A protein surface that mixes methionine and branched hydrocarbon side chains with charged and amide groups poses a double problem: a binder has to cover the nonpolar atoms while supplying partners for the polar groups it takes away from water. Here that surface is a largely helical site on a heavy-metal-associated domain-containing protein from a Kiritimatiellia bacterium, and the binder is a nanobody. All structures and effects come from computation, not from experiment.

Target sequence: MMKFTPKTLIFMVSLIAASTGCYRNDTRTLVFDVPALRSQACSDSLQNAMKMIDGVQTVEADLAQGKLTVTFDGLKLGIKNVEYVILGAGFDVNGSPGVASAKAQLPPECR

Starting nanobody: DVQLVESGGGLVQPGGSLRLSCAASESTISGYSLAWYRQGPGEQRELVAVINSKGSTLYADSVKGRFTISRDNAKNMVYLLMSNLRPEDTAVYYCNRYYMGPWGQGTQVTVSS

Predicted complex (target, then binder):
Amino acid sequence: MMKFTPKTLIFMVSLIAASTGCYRNDTRTLVFDVPALRSQACSDSLQNAMKMIDGVQTVEADLAQGKLTVTFDGLKLGIKNVEYVILGAGFDVNGSPGVASAKAQLPPECR
Amino acid sequence: DVQLVESGGGLVQPGGSLRLSCAASESTISGYSLAWYRQGPGEQRELVAVINSKGSTLYADSVKGRFTISRDNAKNMVYLLMSNLRPEDTAVYYCNRYYMGPWGQGTQVTVSS
């Protein structure tokens, strides 16, 4: 019986290149595992949802690996907030299932 | 620390209209994306509509064309105008920041003939 879970691997700590904590700059870059992110149509759907988030600075998709790299303002957003938006758009992320009603509205190749 | 309180729910006949309100009390909403969610009996909580700080909107397909989200930053209010209501719109409606967080009590909307 395997005792590690995919979610344990999900907490890959992103590299924080923060200059200092004293200047109230907490820019964070994290990679999210989004297996269905394999076509431009899927990327466009996810980018539309992500652009609605205040505090996200950049969003880069790696369609070959199904990974999403998000740079965001850590003073406004936590990791879980970004995950919830991805799940709410209908995408599985880091082993957690996307919201089923949203997934049904995605292009078929993204389900 | 923003506290969001939903109101305006009620019993309405199919085809009717309601306007839900979401009042922020402790701080301004002007820099945040705000959203309405709903949860029907035995269902997952689902996104209904989002409005970002610049006024752009996004709707679930199931409500597109029938529901309208709006915001009044001066009054610290977010609204959901629901038109042409159907029985499947029956749910507890929640207002929150668009990245989901602690949930309030919500406001019940029941669409029944």

Numbering runs sequentially along each chain, without an antibody scheme. Every replacement is in the binder, and each step is compared with the parent sequence, the best design up to that point.

The first step combines Asn52→Thr in CDR2 with Tyr98→Ile and Tyr99→Asn in CDR3, and the variant is predicted to bind much more weakly. In the parent, Asn52 rests on target Met52. Tyr98 hydrogen-bonds to the backbone of target Ala49 and covers target Met52, Ile53 and Val85, while Tyr99 lies against target Leu77 and Asn81. The variant has no reliable pose, so no single replacement can be blamed, and all are dropped.

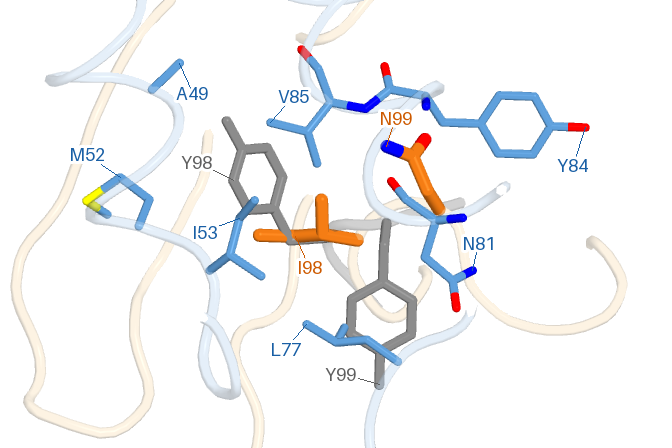
Tyr98→Ile and Tyr99→Asn, overlaid on the parent's pose near target Met52, Ile53 and Asn81, with old side chains gray, new ones orange and target residues blue. These views use one predicted model apiece and draw its polar contacts as dashes; the description keeps to bonds found in a majority of the models.

Ser33→Pro in CDR1 is expected to reduce affinity. Ser33 hydrogen-bonds to the backbone of target Met52 and uses both side chain and backbone to engage target Asp54. Proline has neither a hydroxyl nor a backbone NH, which may be why its complex cannot be placed with confidence. Serine stays.

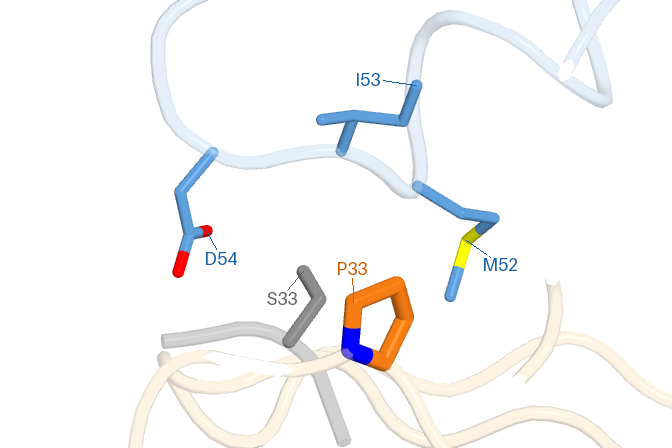
Ser33→Pro beside target Met52, Ile53 and Asp54.

With Tyr99→Trp, the modelled interface improves. The backbone hydrogen bond to target Asn81 persists, while the ring's packing moves from target Leu77 and Asn81 to Tyr84, Val85 and Gly88. Glycine leaves an open patch on a helix, which a broad, flat indole plausibly covers well. Trp99 enters the parent sequence.

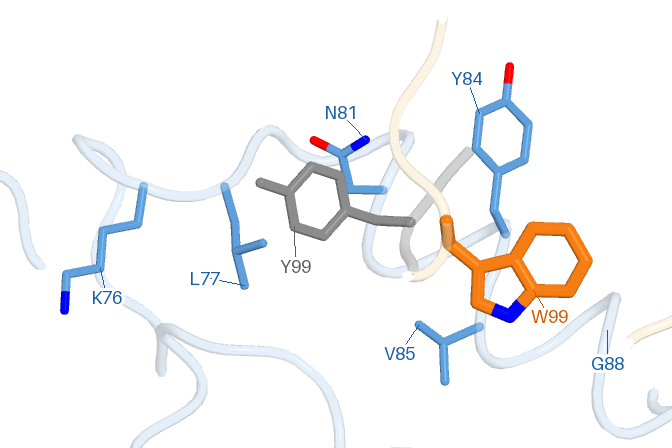
Tyr99→Trp among target Leu77, Asn81, Tyr84, Val85 and Gly88.

Next door, Tyr98→Trp gives a far lower predicted affinity. The indole touches target Ala49, Ile53, Val85 and Gly88 and hydrogen-bonds to the Val85 backbone, but the Ala49 hydrogen bond and Met52 packing disappear. The pose shifts: binder Ser33 and Ser53 gain bonds to target Asp54, while framework Gln44 and Glu46 lose their hold on target Val99, Ala100 and Ser101. The larger ring seems to fit only by displacing the nanobody, and it is not kept.

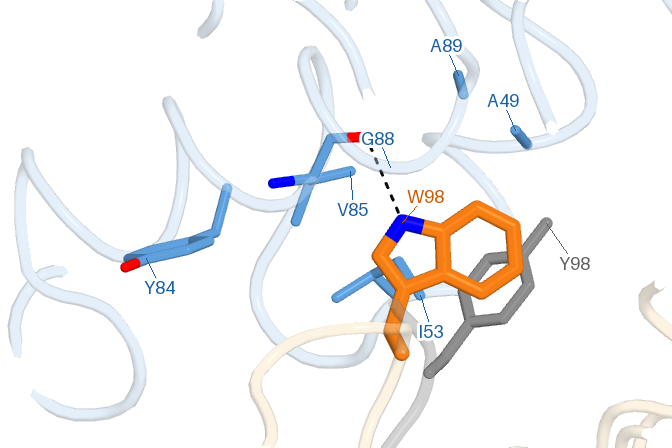
Tyr98→Trp near target Ala49, Ile53, Val85 and Gly88, with the parent overlaid on the new pose.

Tyr98→Ile is expected to hurt. Isoleucine retains target Ile53 and adds a backbone hydrogen bond to target Asn81, but gives up target Ala49, Met52 and Val85. Hydrogen bonds from CDR1 and CDR2 rearrange, binder Trp99 leaves target Gly88, and binder Met100 leaves target Asn81. A short aliphatic group apparently cannot match the phenol's reach, so the parent stands.

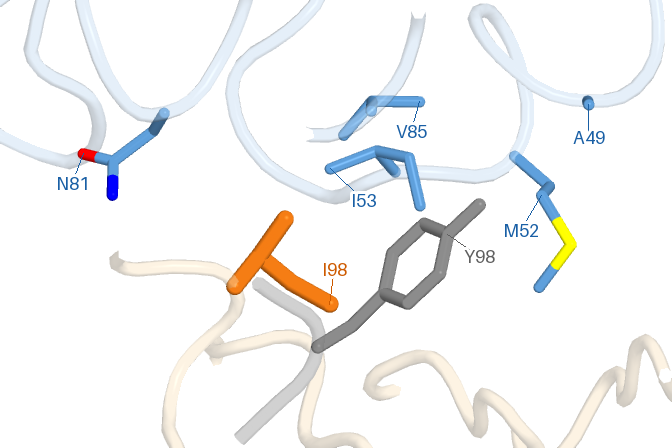
Tyr98→Ile near target Ala49, Met52, Ile53, Asn81 and Val85.

The next step joins Ser53→Thr and Leu58→Val in CDR2 to Tyr98→Trp, and the modelled interface deteriorates sharply. Binder Ser53 only grazes target Asp54 in this parent, whereas Leu58 packs against target Ala49 and Met52. No dependable pose emerges. Trp98 is costly even alone, so the discarded variant says little about the CDR2 replacements.

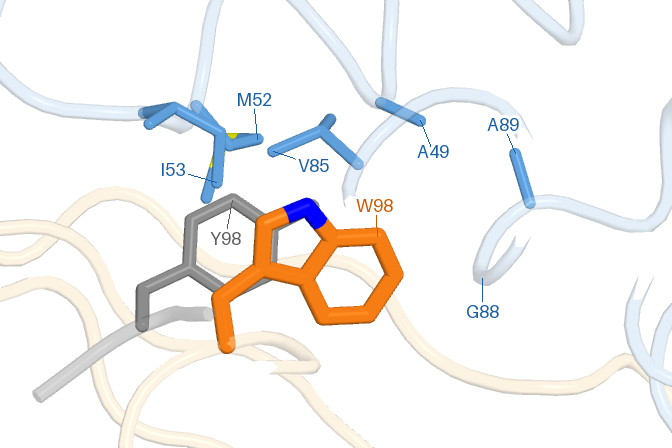
Tyr98→Trp near target Ala49, Met52, Val85 and Gly88.

Gly31→Lys in CDR1 is predicted to bind more tightly. Both residues make only marginal contact with target Asp54, so the contacts do not explain the gain. A positive charge near that carboxylate could help, though no salt bridge from the lysine appears. Lys31 is carried forward.

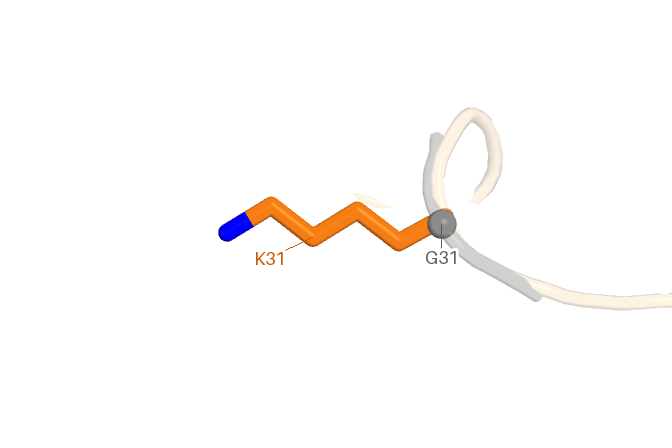
Gly31→Lys, with no target residue near enough to be drawn.

Tyr98→Ile returns on this new background, where it is expected to reduce affinity greatly. Isoleucine again holds target Ile53 and Asn81 while losing Ala49 and Met52. Hydrogen bonds around target Met52 and Asp54 reshuffle, and binder Trp99 comes off target Val85 and Gly88. This suggests that Tyr98, which remains, also helps position its neighbour.

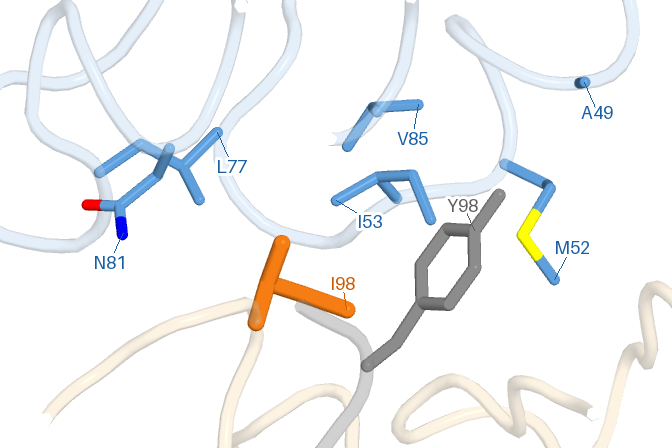
Tyr98→Ile near target Ala49, Met52, Ile53, Leu77 and Asn81.

Thr57→Ile in CDR2 leaves predicted affinity essentially unchanged. Either side chain merely brushes target Met52, so the extra hydrocarbon probably has little to bury. The parent keeps threonine.

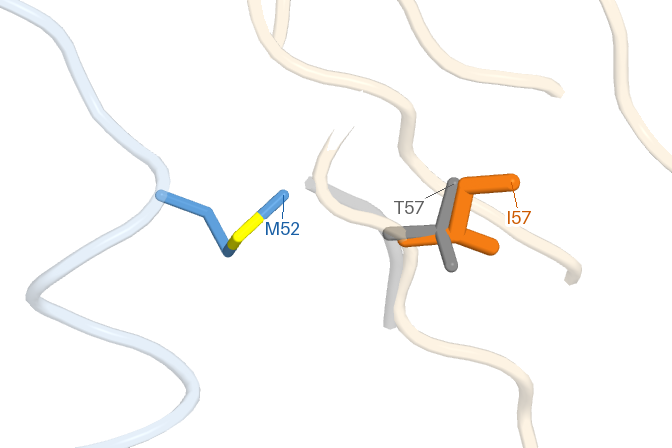
Thr57→Ile beside target Met52.

For Met100→Ser in CDR3, predicted affinity is much lower. Methionine leans on target Asn81, while serine finds no lasting contact. A new hydrogen bond from binder Ser53 to target Asp54 and renewed packing of Tyr98 on target Val85 do not compensate. Serine is probably too small and polar here, and it is set aside.

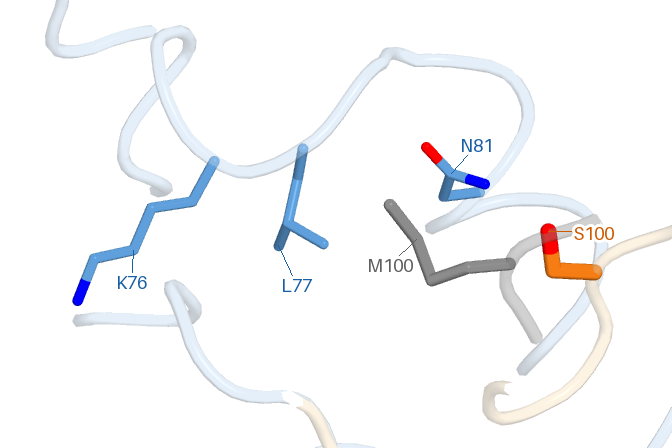
Met100→Ser near target Lys76, Leu77 and Asn81.

Together, Thr57→Ile, Trp99→Tyr and Met100→Ile are expected to enhance affinity. Position 57 remains peripheral, and Tyr99 now matches tryptophan's contacts with target Asn81, Tyr84, Val85 and Gly88. Position 100 trades target Asn81 for Ile53 and Leu77, setting hydrocarbon against hydrocarbon. That is an attractive explanation, but this step alone cannot divide the credit. All three replacements pass into the parent sequence.

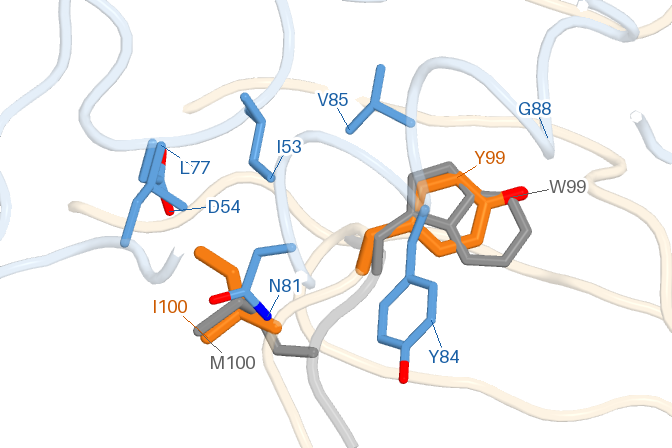
Trp99→Tyr and Met100→Ile among target Ile53, Leu77, Asn81, Tyr84, Val85 and Gly88.

Tyr32→Gly in CDR1 is expected to hurt badly. Neither residue does more than skim target Asp54, yet binder Arg97 loses its salt bridge to that aspartate and Ile100 slips off target Leu77. The ring may brace the loops from within the nanobody, a job that flexible glycine cannot do. Tyr32 is retained.

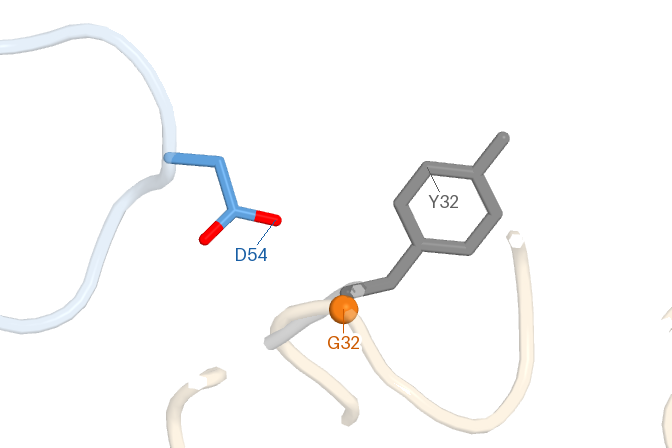
Tyr32→Gly near target Asp54.

A variant carrying Ser56→Asn, Leu58→Val and Tyr98→Pro is predicted to bind far more weakly. Binder Ser56 hardly reaches target Met52, but Leu58 and Tyr98 both engage it and target Ala49. Shortening them could uncover that patch, although without a trustworthy pose the cause stays uncertain. Nothing is adopted.

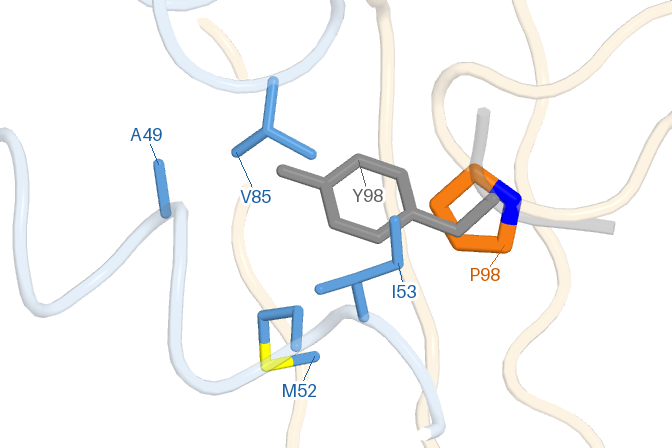
Tyr98→Pro, overlaid on the parent's pose near target Ala49, Met52, Ile53 and Val85.

When Tyr32→Glu, Ser33→Asn and Asn52→Arg come together, the modelled interface deteriorates severely. They alter the ring near target Asp54, the serine bonded to target Met52 and Asp54, and the asparagine resting on that methionine. Glutamate might repel the aspartate and arginine might crowd the methionine, but the pose is too uncertain to tell. The parent is unchanged.

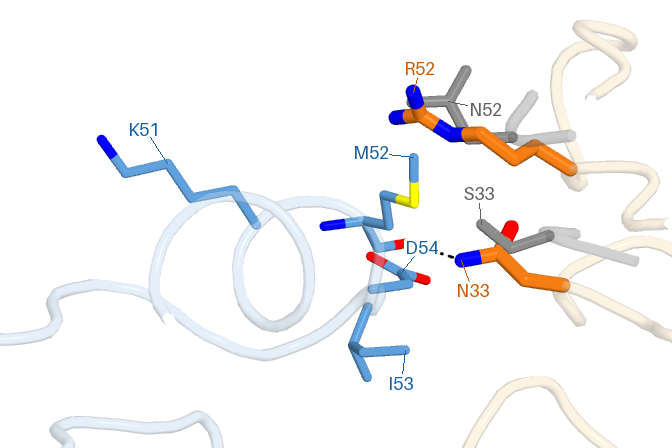
Ser33→Asn and Asn52→Arg near target Lys51, Met52, Ile53 and Asp54.

Predicted affinity is lower with Tyr99→Phe. The backbone bond to target Asn81 and the packing on target Tyr84 and Val85 survive, but contact with target Gly88 is lost. Since tryptophan also reaches Gly88, the hydroxyl may matter mainly for the length it adds. Tyrosine stays.

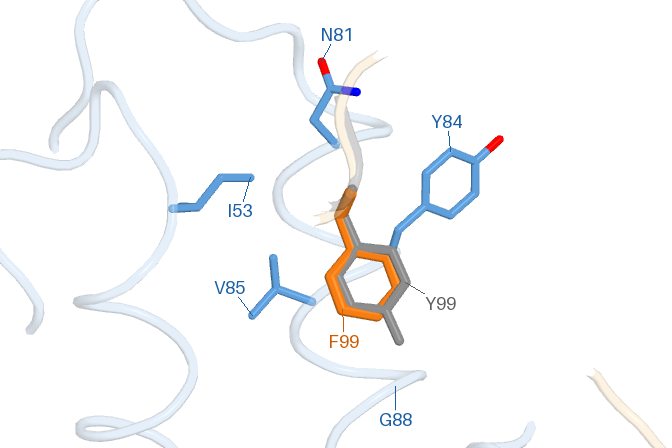
Tyr99→Phe near target Asn81, Tyr84, Val85 and Gly88.

Combining Leu58→Val, Tyr98→Arg and Ile100→Pro is expected to reduce affinity drastically. The nanobody takes a different pose, in which none of these positions touches the target consistently. Their former partners, target Ala49, Met52, Ile53, Leu77 and Val85, are all nonpolar, and a charge, a shorter branch and a rigid ring probably suit them poorly as a set. The variant is dropped.

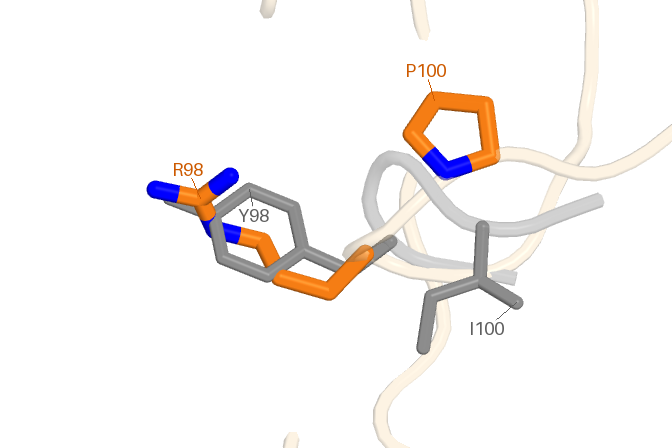
Tyr98→Arg and Ile100→Pro, with the parent overlaid on the new pose and no target residue close enough to show.

Ile100→Met is predicted to bind much more weakly. Methionine keeps target Leu77 but exchanges target Ile53 for Asn81. This isolates position 100 and supports a substantial part for isoleucine in the earlier combined gain, probably because its compact branch fits between the two aliphatic partners. Ile100 is kept.

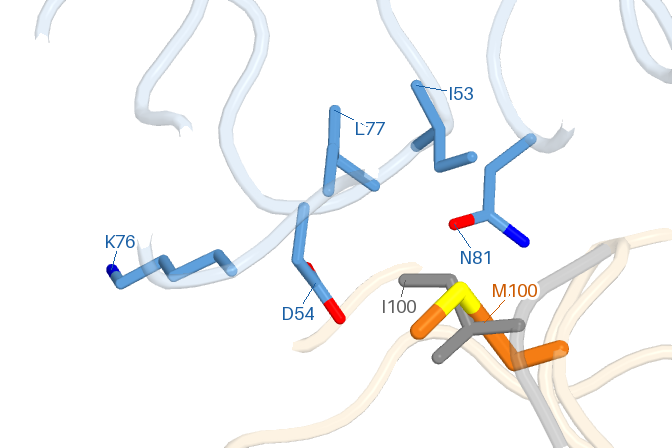
Ile100→Met among target Ile53, Leu77 and Asn81.

The best design overall differs from the start by Gly31→Lys, Thr57→Ile and Met100→Ile, with position 99 back at tyrosine. Its interface is modelled with confidence, and its predicted affinity is far higher than that of the start.

Final nanobody: DVQLVESGGGLVQPGGSLRLSCAASESTISKYSLAWYRQGPGEQRELVAVINSKGSILYADSVKGRFTISRDNAKNMVYLLMSNLRPEDTAVYYCNRYYIGPWGQGTQVTVSS

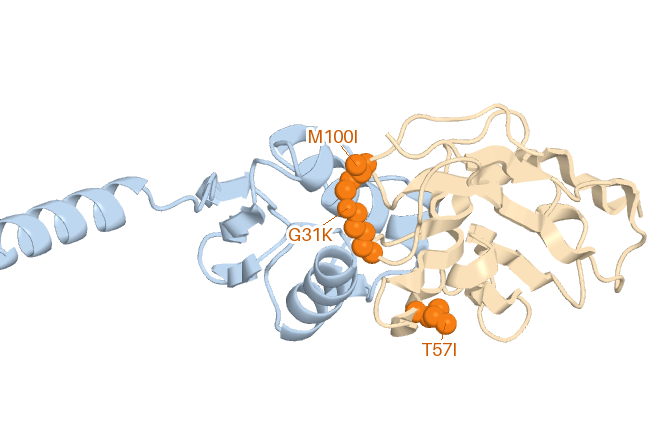
The whole final complex, with the target pale blue, the binder pale orange and side chains that differ from the start as orange spheres.

Against this target, the predictions favor a CDR3 fitted closely to the nonpolar patch. That means tyrosine at 98 to span target Ala49, Met52, Ile53 and Val85, an aromatic at 99 long enough to reach target Gly88, and isoleucine at 100 against target Ile53 and Leu77. Around target Asp54, they favor Ser33 for hydrogen bonding and Tyr32 as a likely support for the Arg97 salt bridge, with Lys31 helping for unclear reasons. Binder Val50, Asn52 and Leu58 cover target Met52, and framework Gln44, Glu46, Asp61 and Ser62 add mostly polar contacts along target Val99 to Gln105, though none of these is tested alone. Position 57 accepts threonine or isoleucine. The models argue against a bulkier or shorter side chain at 98, phenylalanine at 99, serine or methionine at 100, glycine at 32 and proline at 33.